The target is a deazaflavin-dependent oxidoreductase of the nitroreductase family, from the Terrabacteria group: MPVIELTTIGRKSGQERAVLLTSPLQEGDTLVVVASRGGDDHHPAWYLNLVQNPQVGVVLKGQPKQQMTARVATSAERERMWPTVTATYKGYAGYQSKTDREIPLVLLEPIS

The starting binder is a nanobody, numbered sequentially along its chain: EVQLVESGGGLVQAGGSLRLSCVASGITVSDTPLAWYRQPPGNERDWVATIYESSTDYADSVKGRFTVSRDNAKNTLYLQMNSLEPEDTATYYCWDFMDEIWGQGTLVTVSS

Structure prediction before any mutation:
């Protein structure tokens, strides 16, 4: 699973906020990340930030920061992707079982 | 509750070695993507090393000098640091990608 640094705009502060994530699935140049927060009942702050402001910064190892558009996977996309996500890291299924919120998948798509 | 507790930092002369420990609770280190980061005085946290399953990866600045490993029986993540340089002076943190939790950090000071 590649390591990324995701920079979002804080929904209250308006300032950049960075977080470190792994991506369990890539489709072309699109990076999929999981808003699991270890199965906590609350969404992670970075997820709430990107829902409000989908223009995000992404750093892959050894590459310059690039701008991407974040998008929440549709129900159909999530149904299709979830088996691969949980096969890549089995803990995601465990996290989903710990909470009633449907853990979102987020697609980080290249601009244009 | 997930907790990460770093230890093993201290004062060491250039060319010396230290081994840092990160004792985990609430997770299983063998099943969790974990990383070491460091924060030099007055600077941002920098990625040092990542370990997940059989895969390890390192920042270019530490390759060949630092080794990440784990002891599953002790639920502990290690960072072996050899050939230390003054530029390695920092507070060292372990990071849990899945729960998005930092440890408290352990200070390493490398004197010339």
């Amino acid at each position: 699973m590649p390591v990324i640094e995701l920079t979002t705009i804080g929904r209250k502060s308006g300032q950049e906020r960075a977080v470190l994530l792994t991506s369990p699935l890539q489709e072309g140049d699109t990076l999929v990340v999981v808003a699991s927060r270890g199965g906590d009942d609350h969404h992670p702050a970075w997820y709430l930030n990107l829902v409000q402001n989908p223009q995000v910064g992404v750093v892959l190892k050894g590459q310059p920061k690039q701008q991407m558009t974040a998008r929440v996977a549709t129900s159909a996309e999530r149904e299709r992707m979830w088996p691969t996500v949980t096969a890549t890291y089995k803990g995601y299924a465990g996290y989903q079982s710990k909470t009633d919120r449907e853990i979102p998948l987020v697609l980080l798509e290249p601009i244009s | 509750e997930v907790q990460l507790v770093e230890s093993g930092g201290g004062l060491v002369q250039a060319g010396g070695s230290l081994r840092l420990s990160c004792v985990a609770s609430g997770i299983t280190v063998s099943d969790t993507p974990l990383a070491w980061y460091r924060q030099p005085p007055g600077n941002e946290r920098d990625w040092v090393a990542t370990i997940y399953e059989s895969s390890t990866d390192y920042a270019d600045s530490v390759k060949g000098r630092f080794t990440v490993s784990r002891d599953n029986a002790k639920n502990t993540l290690y960072l072996q640091m050899n050939s230390l340089e003054p530029e390695d002076t920092a507070t060292y943190y372990c990071w849990d990608f899945m729960d998005e939790i930092w440890g408290q950090g352990t200070l390493v000071t490398v004197s010339s």

The site spans the target's strand residues V3, L20, L21 and T22, helical T88, K90, Y92 and Y95, and loop residues M1, S36, K61 and Y89. The starting nanobody has no reliable placement on the target. All structures and binding outcomes here are predictions, with no measurements behind them.

How does E100K, in the binder's CDR3, change binding?

It is predicted to erode binding. The nanobody has no settled position with either charge here, so contacts cannot explain the loss.

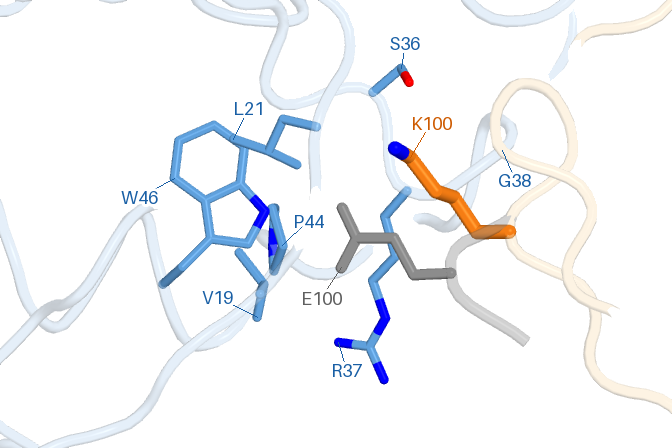
E100K is shown with the old side chain gray, the new one orange, and target residues, including S36, R37 and W46, blue. Only one of the repeated predictions is pictured each time, with dashes for its possible hydrogen bonds; a bond that most other predictions lack is treated as absent in the text.

What does D31F, in CDR1, do to complex formation?

Complex formation is predicted to be disfavoured. Trading a small acid for an aromatic ring leaves the placement uncertain, with no contacts to interpret.

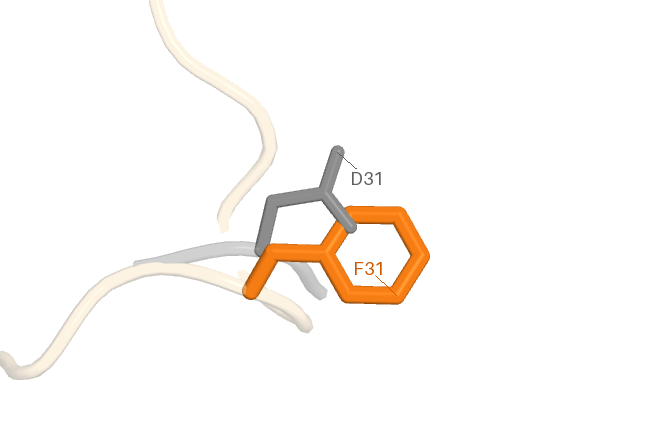
D31F is shown with no target residue near enough to draw.

With M98F in CDR3, would the complex be more or less stable?

Less stable, by prediction. A rigid ring replaces flexible methionine, and still no dependable interface emerges.

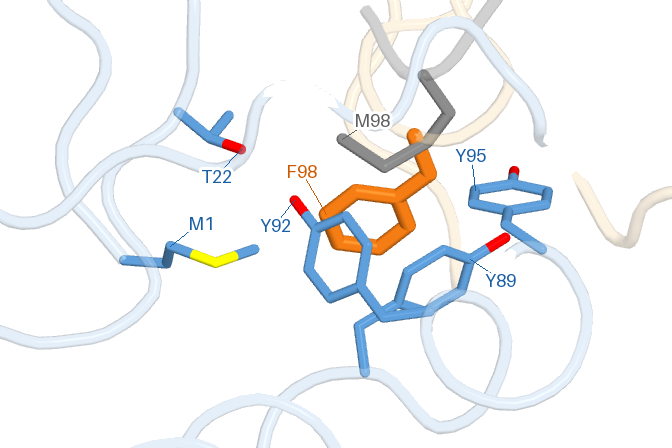
M98F is shown with target M1, T22, Y89, Y92 and Y95.

How does T32G+E53D affect binding?

Predicted binding weakens, so the start remains the running best. Removing a CDR1 side chain and shortening a CDR2 acid leaves the docking unresolved, and neither swap can be blamed alone.

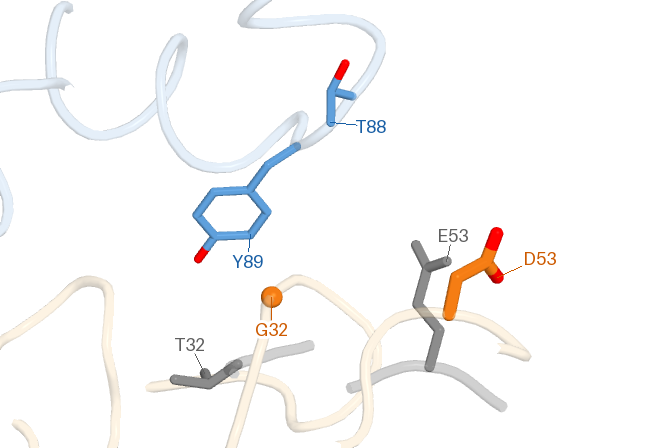
T32G+E53D is shown with target T88 and Y89.

What is the outlook for complex formation with E53D+D99N?

It is predicted to be favoured, and this pair becomes the running best. The nanobody now takes a defined position, with N99 in CDR3 grazing target R37 and G38, while D53 makes no lasting contact. Such light contact explains little, and the swaps cannot be credited separately.

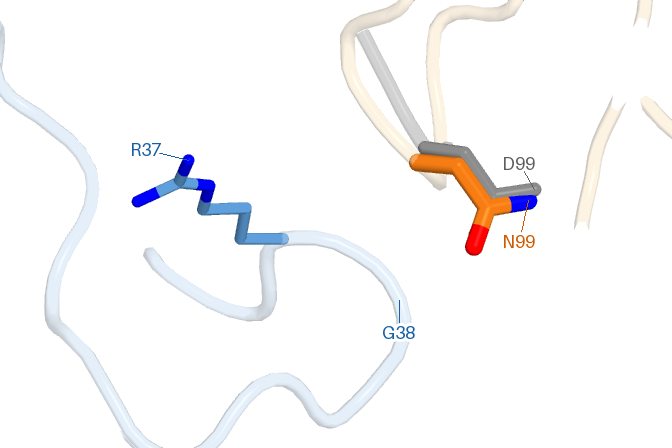
D99N is shown with target R37 and G38.

If T32G now goes in, is the complex more or less stable?

More stable in the prediction, and the swap is kept. The binder's T32 only brushes target Y89, and G32 brushes Y89 and Y95, but the whole nanobody shifts. Its W47 now rests on target V3, Y52 hydrogen-bonds to the backbone of target M1, and D53 meets target Y89. In exchange, its T50 leaves V3, and M98 loses contact with Y89 and a backbone hydrogen bond to target G38.

Removing the branched threonine may permit this rearrangement. Context appears to matter, since T32G+E53D fares poorly without D99N.

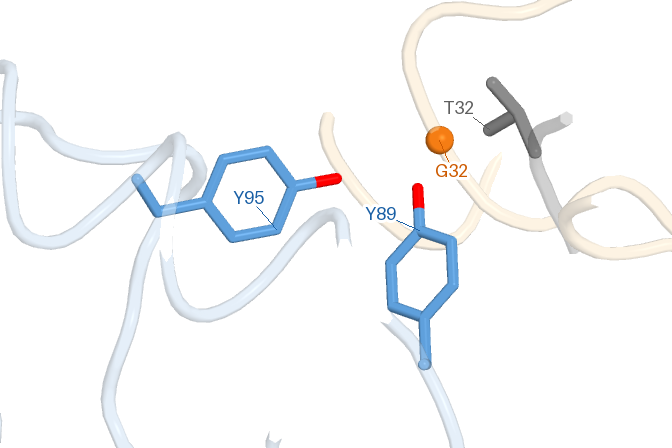
T32G is shown with target Y89 and Y95.

What does W95M, in CDR3, do to binding?

It sharply erodes predicted binding. The binder's W95 lies against target L20, and with methionine the nanobody has no reliable placement. The broad ring probably covers this leucine in a way a slender chain cannot.

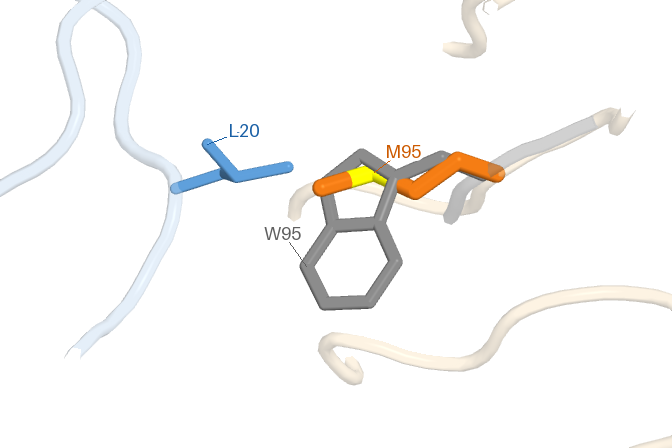
W95M is overlaid on the earlier design's pose, beside target L20.

How does complex formation respond to P33I, in CDR1?

It is predicted to be strongly favoured, and P33I joins the running best. Proline sits against target Y89, whereas isoleucine reaches both Y89 and M1. The binder's Y52 also gains contact with target T88, while M98 parts from target G38. The larger hydrophobic side chain plausibly fills this patch better, though freeing the backbone from proline may contribute.

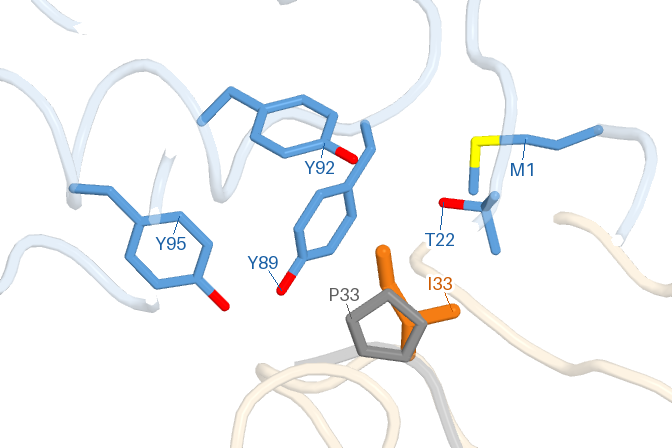
P33I is shown with target M1, T22, Y89, Y92 and Y95.

Would M98W make the complex more or less stable?

Far less stable, as modelled. The binder's M98 nestles against target Y95, but with tryptophan no clear docking remains. A bulky, rigid ring may not fit where methionine can bend.

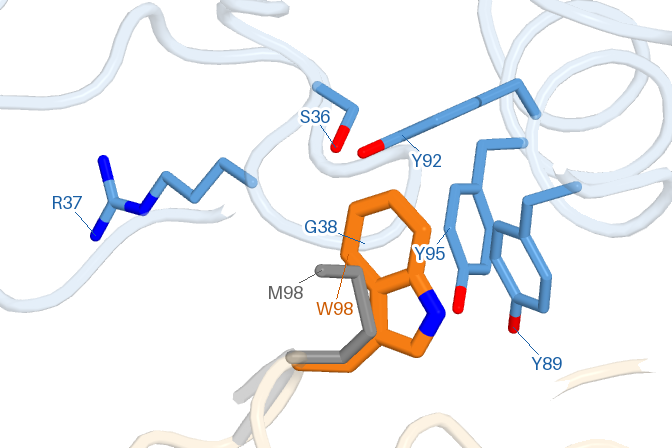
M98W is overlaid on the earlier design's pose, with target residues including G38, Y89, Y92 and Y95.

How does S54R+M98F change binding?

It is expected to weaken binding. Position 54 in CDR2 holds no steady contact as serine or arginine. The binder's F98 leans on target G38 where M98 meets target Y95, and its W47 loses target K61. A poorly fitting ring would agree with the other swaps at 98, but R54 may share responsibility.

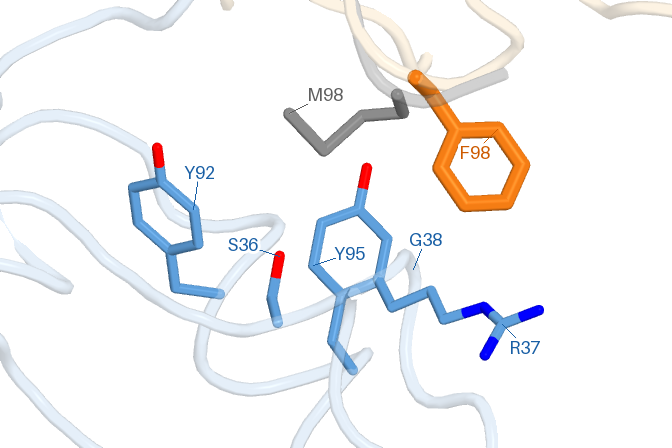
M98F is shown with target S36, R37, G38, Y92 and Y95.

What happens to complex formation with D53R+M98F?

It is predicted to be heavily disfavoured. In the running best, D53 lies against target Y89 and K90 and hydrogen-bonds to the K90 backbone, while M98 touches target Y95. With both changed, the nanobody cannot be placed reliably, and this step cannot apportion the damage.

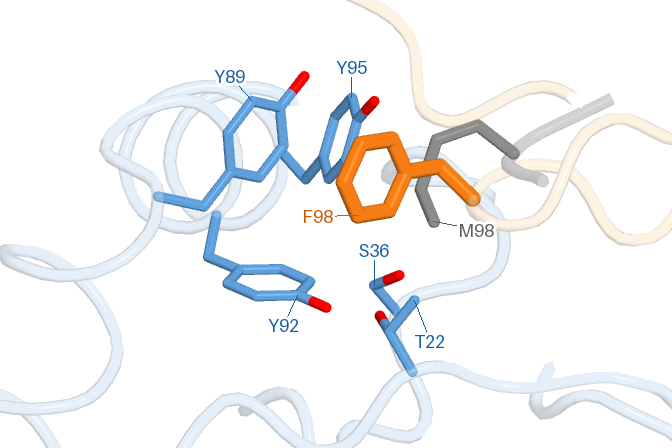
M98F is shown with target T22, S36, Y89, Y92 and Y95.

Is the complex more or less stable with Y52V, in CDR2?

Less stable, the prediction says. The binder's Y52 touches target M1, T88 and Y89 and hydrogen-bonds to the M1 backbone. Valine keeps only the packing against M1 and Y89, and neighbouring D53 loses its hold on target Y89 and K90. A new salt bridge from binder D57 to target K61 does not compensate, suggesting that tyrosine's reach and hydrogen bonding matter more.

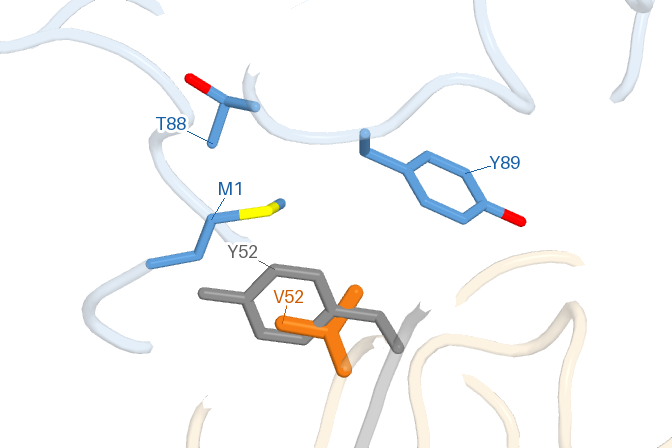
Y52V is shown with target M1, T88 and Y89.

What effect does D53I+D57Y have on binding?

Predicted binding falls steeply. Both CDR2 aspartates hydrogen-bond to the target backbone, D53 at K90 and D57 at M1, and the variant has no settled interface. Larger, more hydrophobic side chains may disrupt those bonds, though neither swap is isolated.

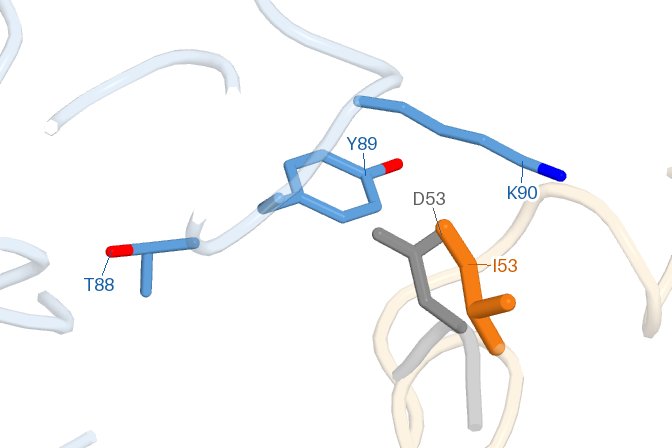
D53I is overlaid on the earlier design's pose, with target T88, Y89 and K90.

What does G32D mean for complex formation?

It is predicted to leave complex formation about the same, so the running best keeps glycine. G32 skims target Y89, and D32 skims Y89 and Y95. This position seems to lie at the rim of the interface, and glycine is not the only residue that suits it.

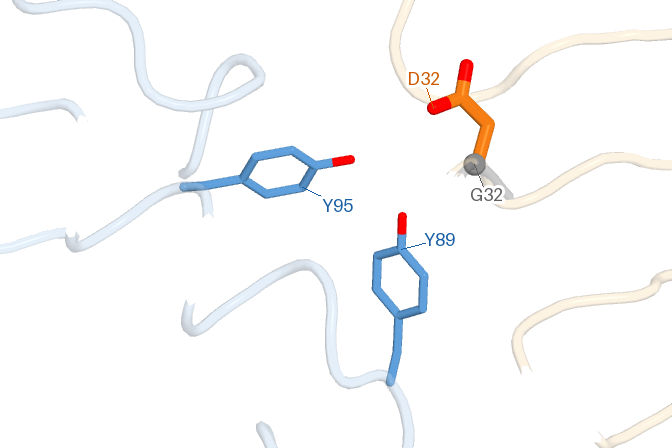
G32D is shown with target Y89 and Y95.

If G32R+Y52S went in, would the complex be more or less stable?

Much less stable, as computed. The binder's G32 makes only a glancing contact, but Y52 engages target M1, T88 and Y89, and the variant lacks a trustworthy placement. Losing the ring is a plausible cause given Y52V, although the long, charged R32 could also interfere.

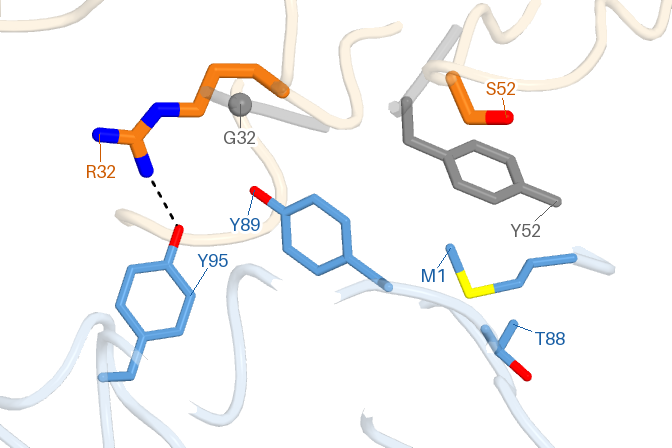
G32R+Y52S is shown with target M1, T88, Y89 and Y95.

How does D53R alone change binding?

It greatly erodes predicted binding, even with M98 intact. The contacts of binder D53 with target Y89 and K90 give way to an unresolved interface. Arginine brings a positive charge near a lysine and, like isoleucine, lacks the short carboxylate that probably suits this spot.

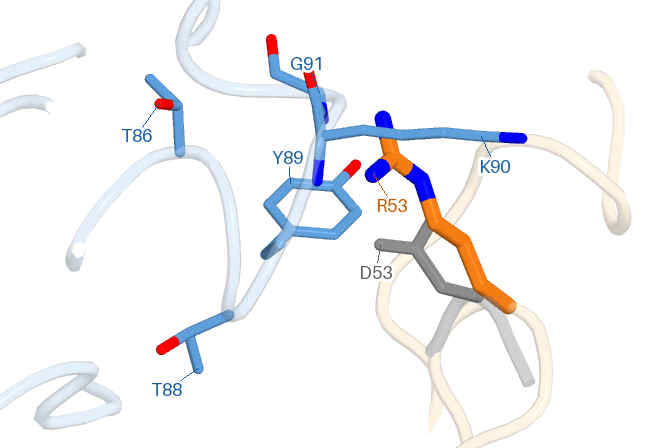
D53R is overlaid on the earlier design's pose, with target residues including T88, Y89 and K90.

Which design is best overall?

The one carrying T32G+P33I+E53D+D99N, which has a confidently modelled interface and is predicted to bind far better than the start: EVQLVESGGGLVQAGGSLRLSCVASGITVSDGILAWYRQPPGNERDWVATIYDSSTDYADSVKGRFTVSRDNAKNTLYLQMNSLEPEDTATYYCWDFMNEIWGQGTLVTVSS

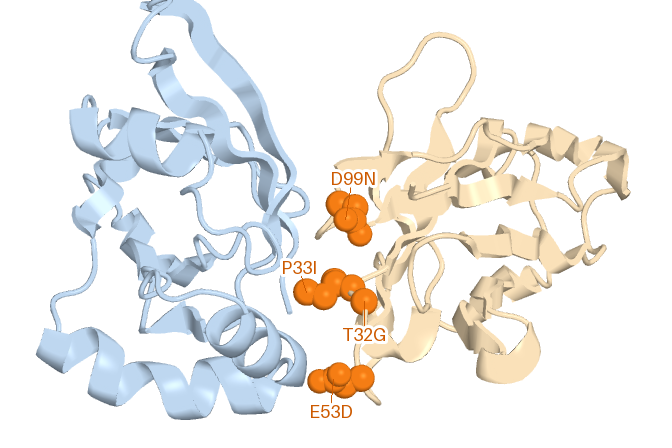
The final complex is shown with the target pale blue, the binder pale orange and the changed side chains as orange spheres.

What does this target want from a binder?

The predictions favour hydrophobic cover for the target's strands. Binder Y37, W95, F97 and W102 gather on target L20, F97 also reaches V3, L21 and T22, and binder W47 meets target V3 and K61. Around target M1 and Y89, they favour isoleucine at binder position 33 and tyrosine at 52, with glycine or aspartate at 32. Binder D53 and D57 supply hydrogen bonds to the target backbone, and the backbone of binder D31 bonds to target Y89. Flexible methionine at 98 suits target Y95.

The predictions argue against smaller side chains at binder positions 52 and 95, aromatic rings at 98, arginine at 53, and replacing D53 and D57 together with bulkier, uncharged residues.